The binder covers a mostly helical surface of a transglutaminase domain-containing protein from Alphaproteobacteria, together with nearby loops and the target's N-terminus.

Target sequence: MSIVAPSKVELERIAVDVRRFLEGIWPAWHKLRGRPLPDPLSIGTCQTSSLFLATVLQEYGFDARVEQGNDPAQDEGFFNDGRWHGHAWVVCGGWIVDVSADQFGCPPVNIEQENAARYRKGSEDTAFDVAKQQRHRLVNAALSEWSKNS

The binder is a nanobody (VHH) that starts as: QVQLQESGGGLVQAGGSLRLSCTASGRTDSTLSMGWFRQAPGKEREFVATVRFIVNRTDYADSVKGRFTISRDNAKNTVYLQMNSLKPEDTAVYYCAARALDPDNYRNEYNYWGQGTQVTVSS

The two are predicted to dock like this:
């Protein structure tokens, strides 16, 4: 199967559509996790949102993957206001594509070169099996809903 | 678990046509794409065609573009490979493959495979 490198413009177009879609479903995700609605709604969604975006991009034929840094004490994740925060994002075609960094003051869709200093990947995902199952259910349901509107 | 059942292989003269079918069963709700690969004797398995369900996109190997068409019957969890203008070089075992997600595997890979069906194109 051929993997095609996307242009930055093509990545941005897809990411904007994905971001708009996610804004519509984030309230339901927070409710299912027993959380009050945060402001902005992207807070607490970065892993699940990034898995969804990466899967959509992969279905367009691009080489997308999720990267994350979950331990601020190891200087990983996203750097903002003098400190590291746990965070997850997508890497595709040499670009970082982040649809949940507005919690840090970025645009709703933040696209930077893969080597951007304020992103630093770290450990693999070590969440308990229960969290993985819930994340999978949320992503799978979102993919089903996405395909109806494409 | 996803199970794939292939049909439609056989012997055909060069210039002829065949249509392969592959039906998915089992836990198909997480299936994102299905496709066809082939392996000729002494060669590595190679990509032929795929249909991606989420974005409704098809892709083909350069060697088959214009001759082969992949299509999907959404209602039947079935994909087809229409093979026209067949050449002796198309002789191979054709494998149906599917990509389906599970909680521990979001890698971009085909993780379910059929047993294969032989296509033989005579000169």
């Amino acid at each position: 199967m051929s993997i095609v490198a996307p242009s930055k413009v093509e990545l941005e177009r897809i990411a904007v559509d994905v971001r708009r879609f996610l804004e519509g479903i984030w309230p339901a995700w927070h409710k299912l996790r027993g959380r009050p609605l945060p402001d902005p709604l992207s807070i607490g969604t970065c892993q699940t949102s990034s898995l969804f975006l990466a899967t959509v991009l992969q279905e367009y034929g691009f080489d997308a993957r999720v990267e994350q840094g979950n331990d601020p004490a190891q200087d990983e994740g996203f750097f903002n206001d003098g400190r590291w925060h746990g965070h997850a994002w997508v890497v595709c075609g040499g670009w970082i594509v982040d649809v949940s960094a507005d919690q840090f003051g970025c645009p709703p869709v933040n696209i930077e070169q893969e080597n951007a200093a304020r992103y630093r990947k770290g450990s693999e995902d070590t969440a308990f099996d229960v969290a993985k199952q819930q994340r999978h259910r949320l992503v799978n349901a979102a993919l089903s809903e996405w395909s109806k509107n494409s | 678990q996803v199970q794939l059942q292939e049909s439609g292989g056989g012997l055909v003269q060069a210039g002829g046509s065949l249509r392969l079918s592959c039906t998915a069963s089992g836990r198909t709700d997480s299936t994102l794409s299905m496709g066809w690969f082939r392996q000729a004797p002494g060669k590595e398995r190679e990509f032929v065609a795929t249909v991606r369900f989420i974005v409704n996109r098809t892709d083909y190997a350069d060697s088959v573009k214009g001759r082969f068409t992949i299509s999907r019957d959404n209602a039947k969890n079935t994909v087809y490979l229409q093979m026209n203008s067949l050449k002796p070089e198309d002789t191979a075992v054709y494998y149906c493959a599917a990509r389906a997600l599970d909680p521990d595997n979001y890698r971009n890979e085909y993780n379910y495979w059929g047993q294969g069906t032989q296509v033989t194109v005579s000169s």

The structures and binding effects described here are predictions, not experimental findings. Residues are numbered sequentially along each chain, without an antibody numbering scheme. All mutations are in the binder, and each mutant is made from and compared with the template, the best design so far.

## L32I+S33D

Problem: In CDR1, L32 rests against target E59, while S33 only grazes it. What does L32I+S33D do?

Solution: Predicted affinity is far lower, and no reliable binding pose emerges. An aspartate so near target E59 may be repelled by its negative charge, though the reshaped side chain at position 32 could also contribute.

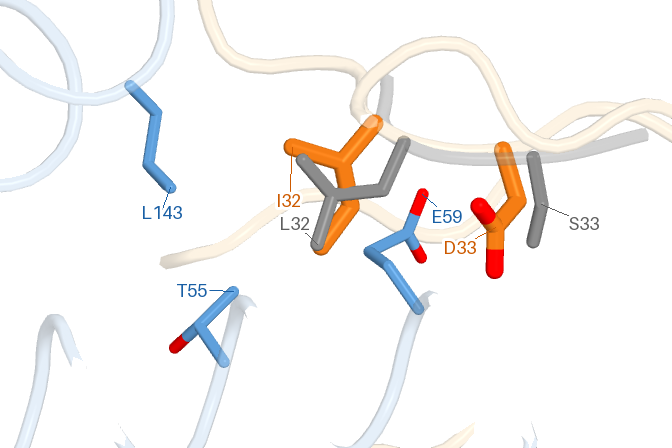
L32I+S33D is shown near target T55, E59 and L143, with old side chains in gray, new ones in orange and target residues in blue. The close-ups each come from a single predicted structure, whose polar contacts are dashed; a bond that most other predictions lack is treated as absent in the text.

## T50M+V55W+N56S

Problem: In CDR2, V55 lies against target E59 and Y60, whereas T50 and N56 make no lasting contact. How does T50M+V55W+N56S fare?

Solution: It is predicted to diminish binding sharply, leaving the nanobody's placement uncertain. Tryptophan may be too large for the space valine fills, but its effect cannot be separated from the other mutations.

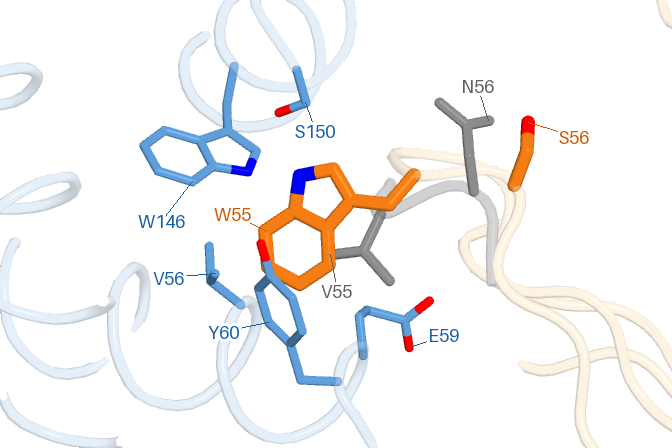
V55W and N56S are laid onto the template's pose beside target V56, E59, Y60 and W146.

## D29Q+R52L+P103S

Problem: D29 in CDR1 brushes target N140, R52 in CDR2 leans on target E59, and P103 in CDR3 sits against target K132, Q133 and H136. What follows from D29Q+R52L+P103S?

Solution: Predicted affinity falls steeply, with no dependable pose. Losing proline may loosen CDR3, and leucine may be a poor substitute for arginine against target E59.

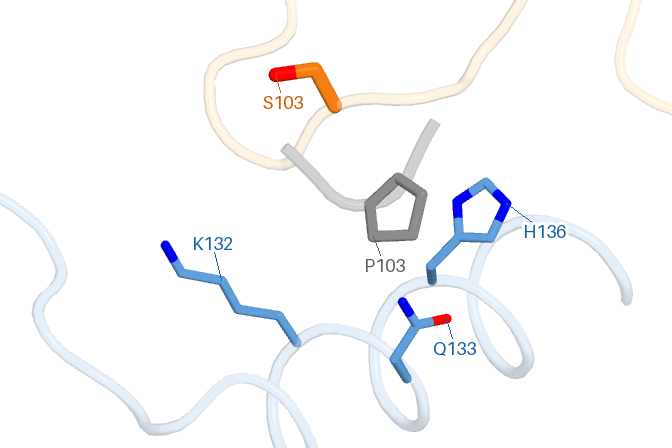
P103S is overlaid on the template's pose near target K132, Q133 and H136.

## R52S+I54V+D104E

Problem: R52 and I54 both touch target E59, and I54 also reaches target L143. D104 in CDR3 forms a salt bridge with target K132. What is the effect of R52S+I54V+D104E?

Solution: This mutant has much lower predicted affinity and cannot be placed with confidence. Glutamate preserves the charge at position 104, so the smaller CDR2 side chains, which offer less packing surface, seem likelier causes.

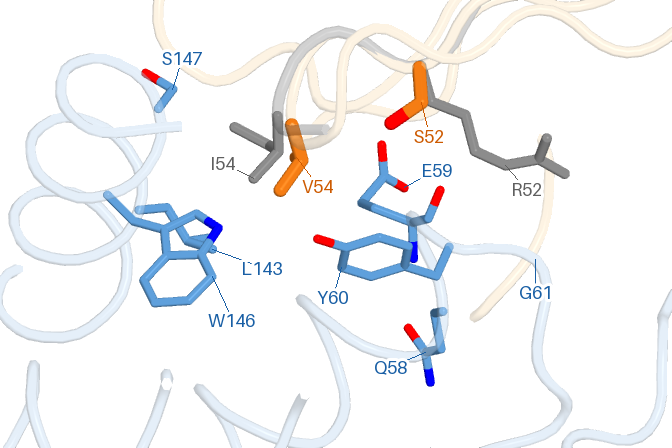
I54V and R52S are superimposed on the template's pose by target E59, Y60, L143 and W146.

## I54R+L101V

Problem: I54 contacts target E59 and L143, while L101 in CDR3 skims target T55, H136 and L143. How does I54R+L101V compare with the template?

Solution: The pair is predicted to diminish binding greatly, and no clear pose results. Arginine could in principle pair with target E59, but its charge may sit badly beside target L143. Valine also shortens a side chain that already barely reaches the surface.

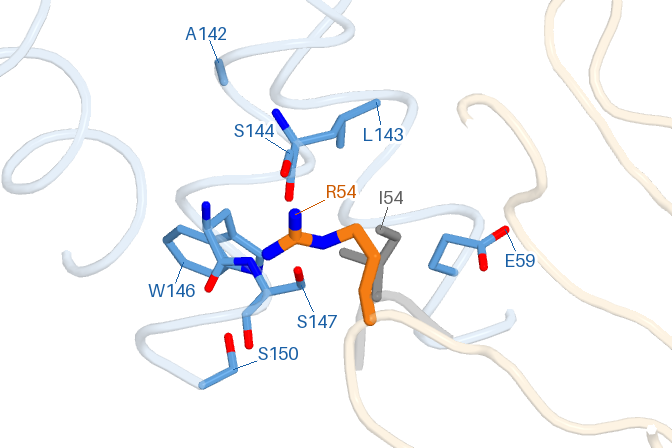
I54R is laid onto the template's pose among target E59, L143, S144 and W146.

## D102G

Problem: D102 in CDR3 makes only glancing contact with target H136. What happens when D102G removes its side chain?

Solution: Predicted affinity is far lower, and the binding arrangement is unresolved. So faint a contact does not explain the loss. Glycine's flexibility may make it harder for CDR3 to hold its shape.

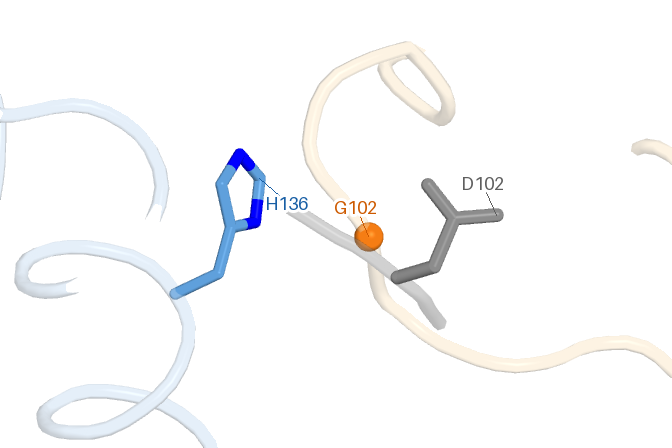
D102G is shown beside target H136.

## F53L+D102E

Problem: F53 in CDR2 just reaches target E59, as D102 does target H136. What does F53L+D102E bring?

Solution: Predicted affinity is lower, with no trustworthy pose, so the starting design remains the template. The contacts offer little explanation. Removing a ring or lengthening an acidic side chain might disturb the loops themselves.

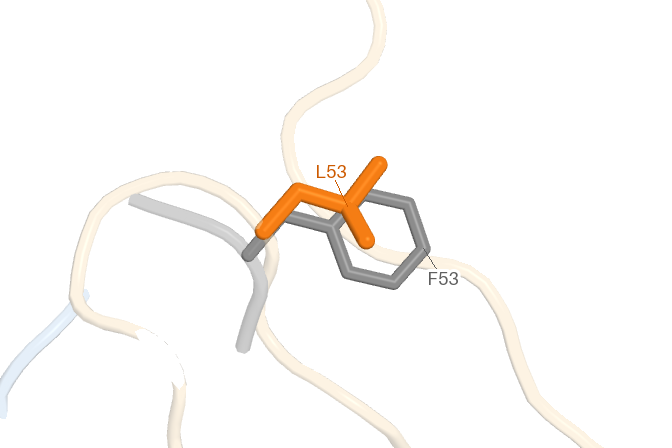
F53L is shown with no target residue close enough to draw.

## R52Y+D104N

Problem: R52 presses against target E59, and D104 pairs with the positive charge of target K132. How does making both neutral with R52Y+D104N turn out?

Solution: It is predicted to boost binding, and both mutations enter the template. Y52 keeps the contact with target E59, while N104 loses the salt bridge and only brushes target D129 and K132. Elsewhere, binder D59 gains hydrogen bonds to target S2, including its backbone, and binder Y106 loses contact with target V139.

The salt bridge appears dispensable here. Tyrosine's broad ring may preserve packing that leucine and serine cannot, although neither mutation is tested alone.

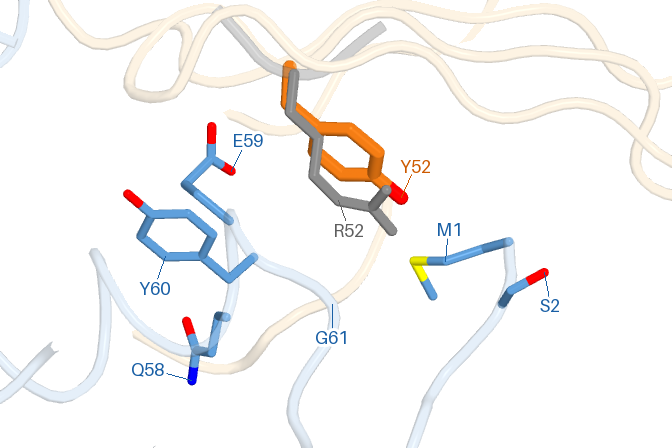
R52Y is shown with target M1, S2, Q58, E59, Y60 and G61.

## R99T

Problem: R99 in CDR3 hydrogen-bonds to target Q58 and forms a salt bridge with target E59. What does R99T do to the new template?

Solution: This single mutation is predicted to diminish binding severely, and no convincing pose remains. Threonine has neither arginine's reach nor its charge, which suggests that these polar contacts anchor CDR3.

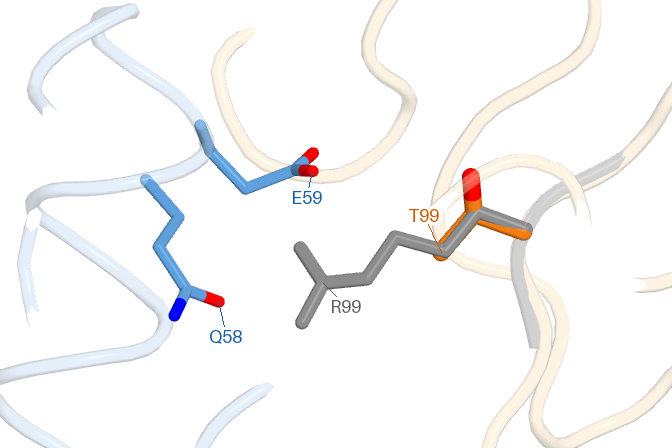
R99T is overlaid on the template's pose next to target Q58 and E59.

## D29Q+S30N+N108Y

Problem: D29 grazes target N140, S30 hydrogen-bonds to target H136 and N140, and N108 in CDR3 rests on target Q58. What comes of D29Q+S30N+N108Y?

Solution: Predicted affinity is lower, so the template stands. Y108 spreads across target M1, I3, Q58, G61, F62 and D63, and the backbone of binder F53 gains a hydrogen bond to target E59. However, Q29 has no stable contact, N30 bonds only to target N140, and binder D59 loses its bond to the backbone of target S2. The lost hydrogen bonds may outweigh the wider footprint.

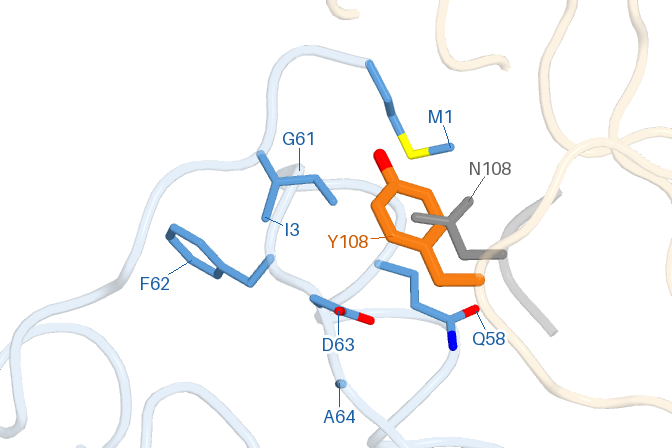
N108Y is shown among target M1, I3, Q58, G61, F62 and D63.

## N108V

Problem: N108 lies against target Q58. How does N108V fare on its own?

Solution: The mutant's predicted affinity is much lower, and its pose is uncertain. A polar amide may suit the neighboring target glutamine better than a nonpolar group does. Valine also branches close to the backbone and may resist a loop shape that asparagine allows.

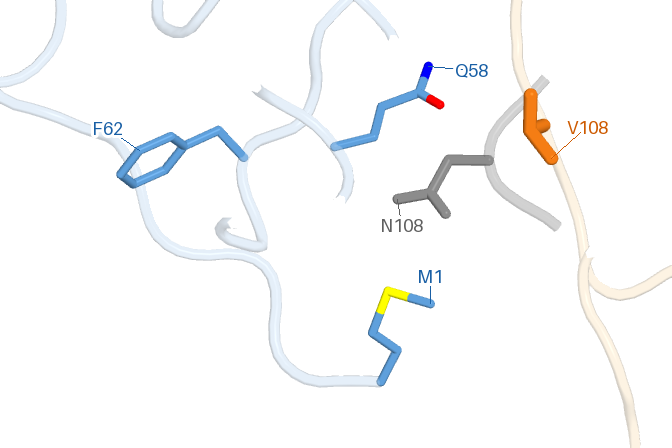
N108V appears beside target M1, Q58 and F62.

## V55I+Y106L

Problem: V55 touches target E59 and Y60. Y106 in CDR3 sits against target L51 and hydrogen-bonds to target H136. What does V55I+Y106L change?

Solution: Predicted affinity drops a long way, without a reliable pose. Leucine remains hydrophobic but cannot make tyrosine's side-chain hydrogen bond. Isoleucine may also crowd position 55, as suspected for tryptophan.

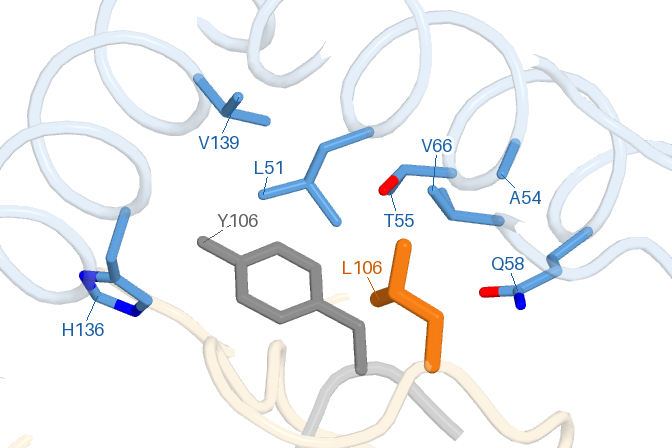
Y106L is shown with target L51, T55, Q58, H136 and V139.

## I54V+Y106D+Y110K

Problem: I54 meets target E59 and L143, Y106 spans target L51 and H136, and Y110 in CDR3 leans on target M1. What is the result of I54V+Y106D+Y110K?

Solution: Together they are predicted to diminish binding greatly, and the complex is poorly defined. Trading aromatic rings for charged groups probably sacrifices packing, with aspartate an unlikely partner for nonpolar target L51. Trimming I54 may add to the cost.

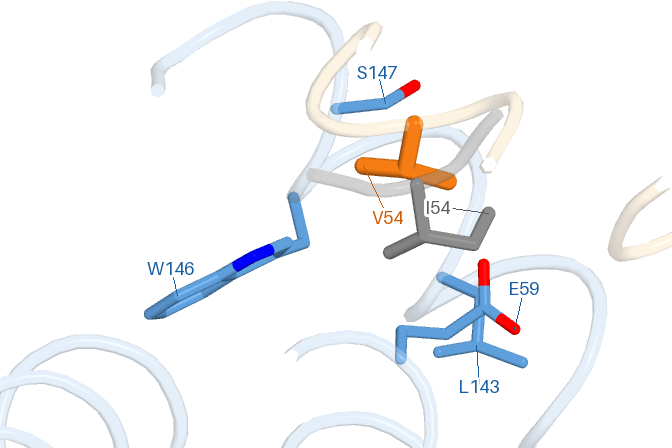
I54V is superimposed on the template's pose near target E59, L143, W146 and S147.

## R57H+Y106R+Y110G

Problem: R57 in CDR2 hydrogen-bonds to the backbone of target E59 and lies along target Y60. Y106 contacts target L51 and H136, and Y110 touches target M1. How does R57H+Y106R+Y110G perform?

Solution: Predicted affinity is far lower, with no settled pose. Histidine may be too short to reach the target backbone, arginine brings charge toward target L51, and glycine has no side chain to pack. Any of these could be responsible.

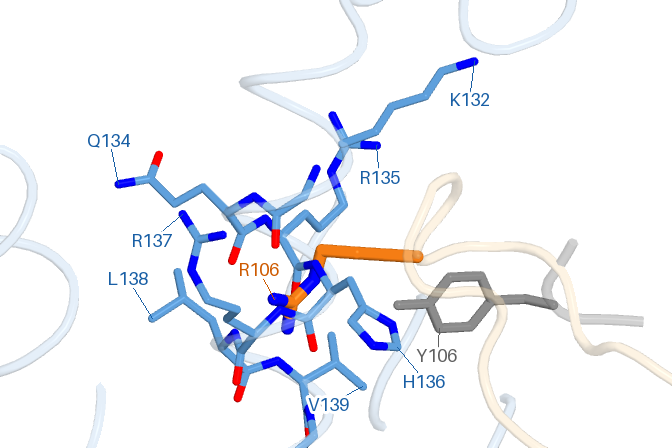
Y106R is laid onto the template's pose along target residues K132 through N140.

## S30Q+I54F+R99N

Problem: S30 bonds to target H136 and N140, I54 rests on target E59 and L143, and R99 engages target Q58 and E59. What happens with S30Q+I54F+R99N?

Solution: The combination is predicted to diminish binding strongly and gives no dependable pose. As with R99T, losing the salt bridge could be enough, so this mutant says little about the larger side chains at positions 30 and 54.

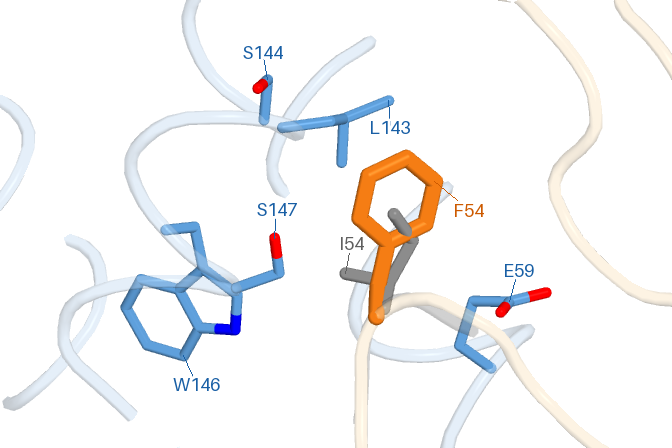
I54F is overlaid on the template's pose beside target E59, L143, S144 and W146.

## D102S

Problem: D102 still only brushes target H136. What is the effect of D102S?

Solution: Predicted affinity is higher, and S102 joins the template. Its own contact with target H136 stays faint, but binder Y106 regains target V139, while binder D59 loses a hydrogen bond to target S2.

The benefit is probably indirect. Serine sheds the charge and some bulk without becoming as flexible as glycine, which may help CDR3 settle against the target.

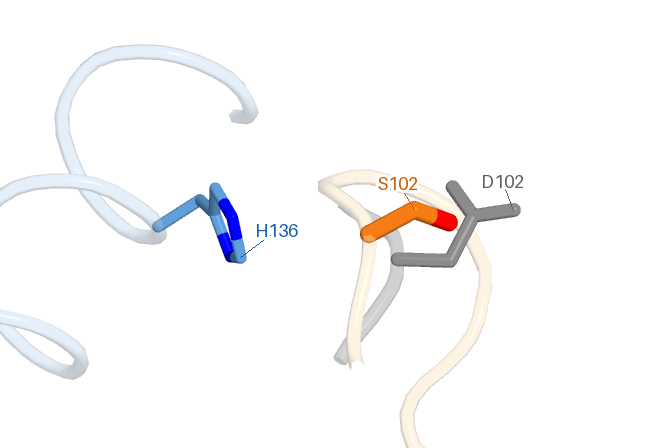
D102S is shown next to target H136.

## D29T+S102N+P103N

Problem: D29 skims target N140, S102 skims target H136, and P103 fits against target K132, Q133 and H136. Where does D29T+S102N+P103N lead?

Solution: It leads to much lower predicted affinity and an uncertain pose. Both mutants that replace P103 fare badly, hinting that its rigid ring matters. Both also alter D29, however, and this one gives up the favorable S102.

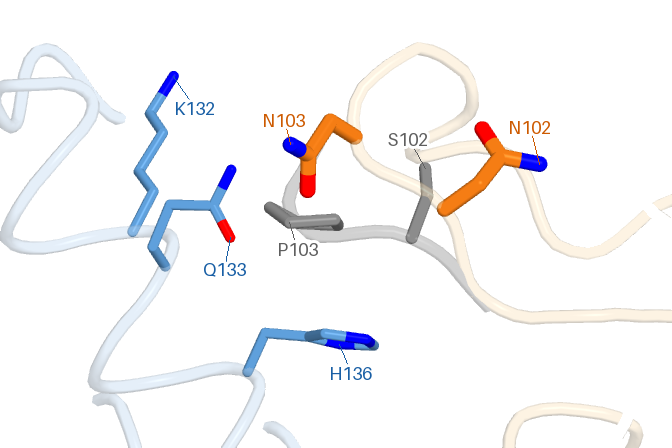
P103N and S102N are superimposed on the template's pose by target K132, Q133 and H136.

## S30M+S33R+L101F

Problem: S30 hydrogen-bonds to target H136 and N140, S33 grazes target E59, and L101 lightly touches target T55, H136 and L143. What does S30M+S33R+L101F do?

Solution: It is predicted to boost binding, and all three mutations are kept. M30 lies against target L143 and S144, with a backbone hydrogen bond to target N140. R33 packs against target E59 and forms a salt bridge with it. F101 nestles among target L51, T55, H136, V139, N140 and L143, and its backbone bonds to target H136.

Nearby, binder D29 gains a hydrogen bond to target H136, and binder L32 reaches target T55. Binder F47, D59 and P103 lose their contacts with target M1, the S2 backbone and K132, respectively.

Methionine and phenylalanine plausibly cover a partly hydrophobic patch more fully, while arginine complements the charge that S33D may have opposed. Their individual contributions remain unknown.

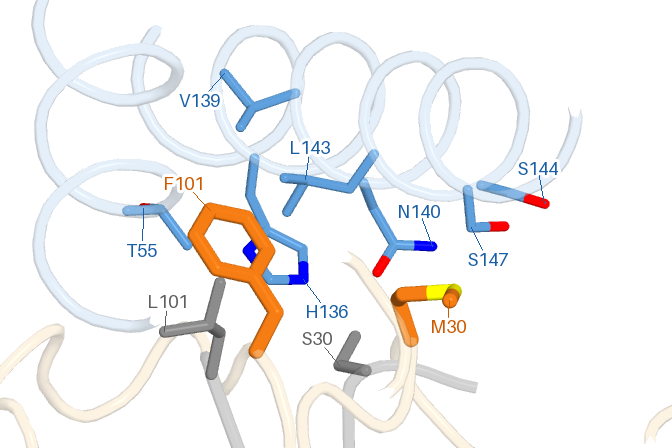
L101F and S30M are shown with target T55, H136, V139, N140, L143 and S144.

## What does this target want from a binder?

The best design carries S30M+S33R+R52Y+L101F+D102S+D104N. It has a confidently modelled interface and far higher predicted affinity than the start.

Its sequence is: QVQLQESGGGLVQAGGSLRLSCTASGRTDMTLRMGWFRQAPGKEREFVATVYFIVNRTDYADSVKGRFTISRDNAKNTVYLQMNSLKPEDTAVYYCAARAFSPNNYRNEYNYWGQGTQVTVSS

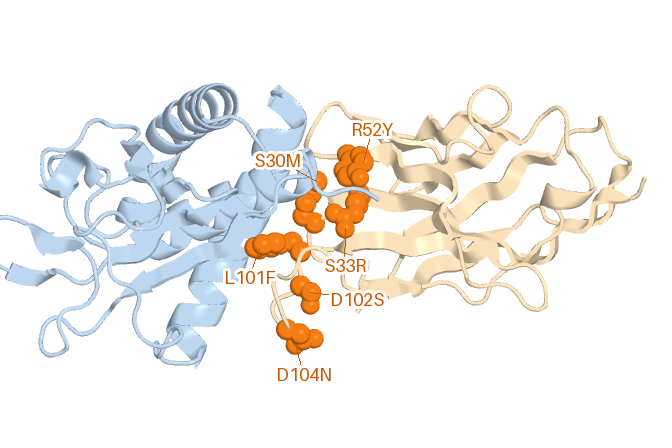
The whole final complex shows the target in pale blue and the binder in pale orange, with side chains that differ from the start as orange spheres.

The predictions favor long, positive side chains around target E59. Binder R99 has the most direct support, and R33 adds another salt bridge. Around them, the favored binder packs with L32, an aromatic Y52 and medium-sized aliphatic I54 and V55, while R57 hydrogen-bonds to the target backbone.

On the patch formed by target L51, T55 and the helix from H136 to S144, the predictions favor hydrophobic bulk combined with hydrogen bonds, supplied by binder M30, F101 and Y106. CDR3 does best with a small polar serine at 102, proline retained at 103 and asparagine at 108.

The clearest mutations to avoid are R99T, D102G and N108V, each predicted to diminish binding greatly on its own. Evidence from combined mutations also argues, less firmly, against an acid at binder position 33, resizing I54 or V55, and removing the ring of Y106.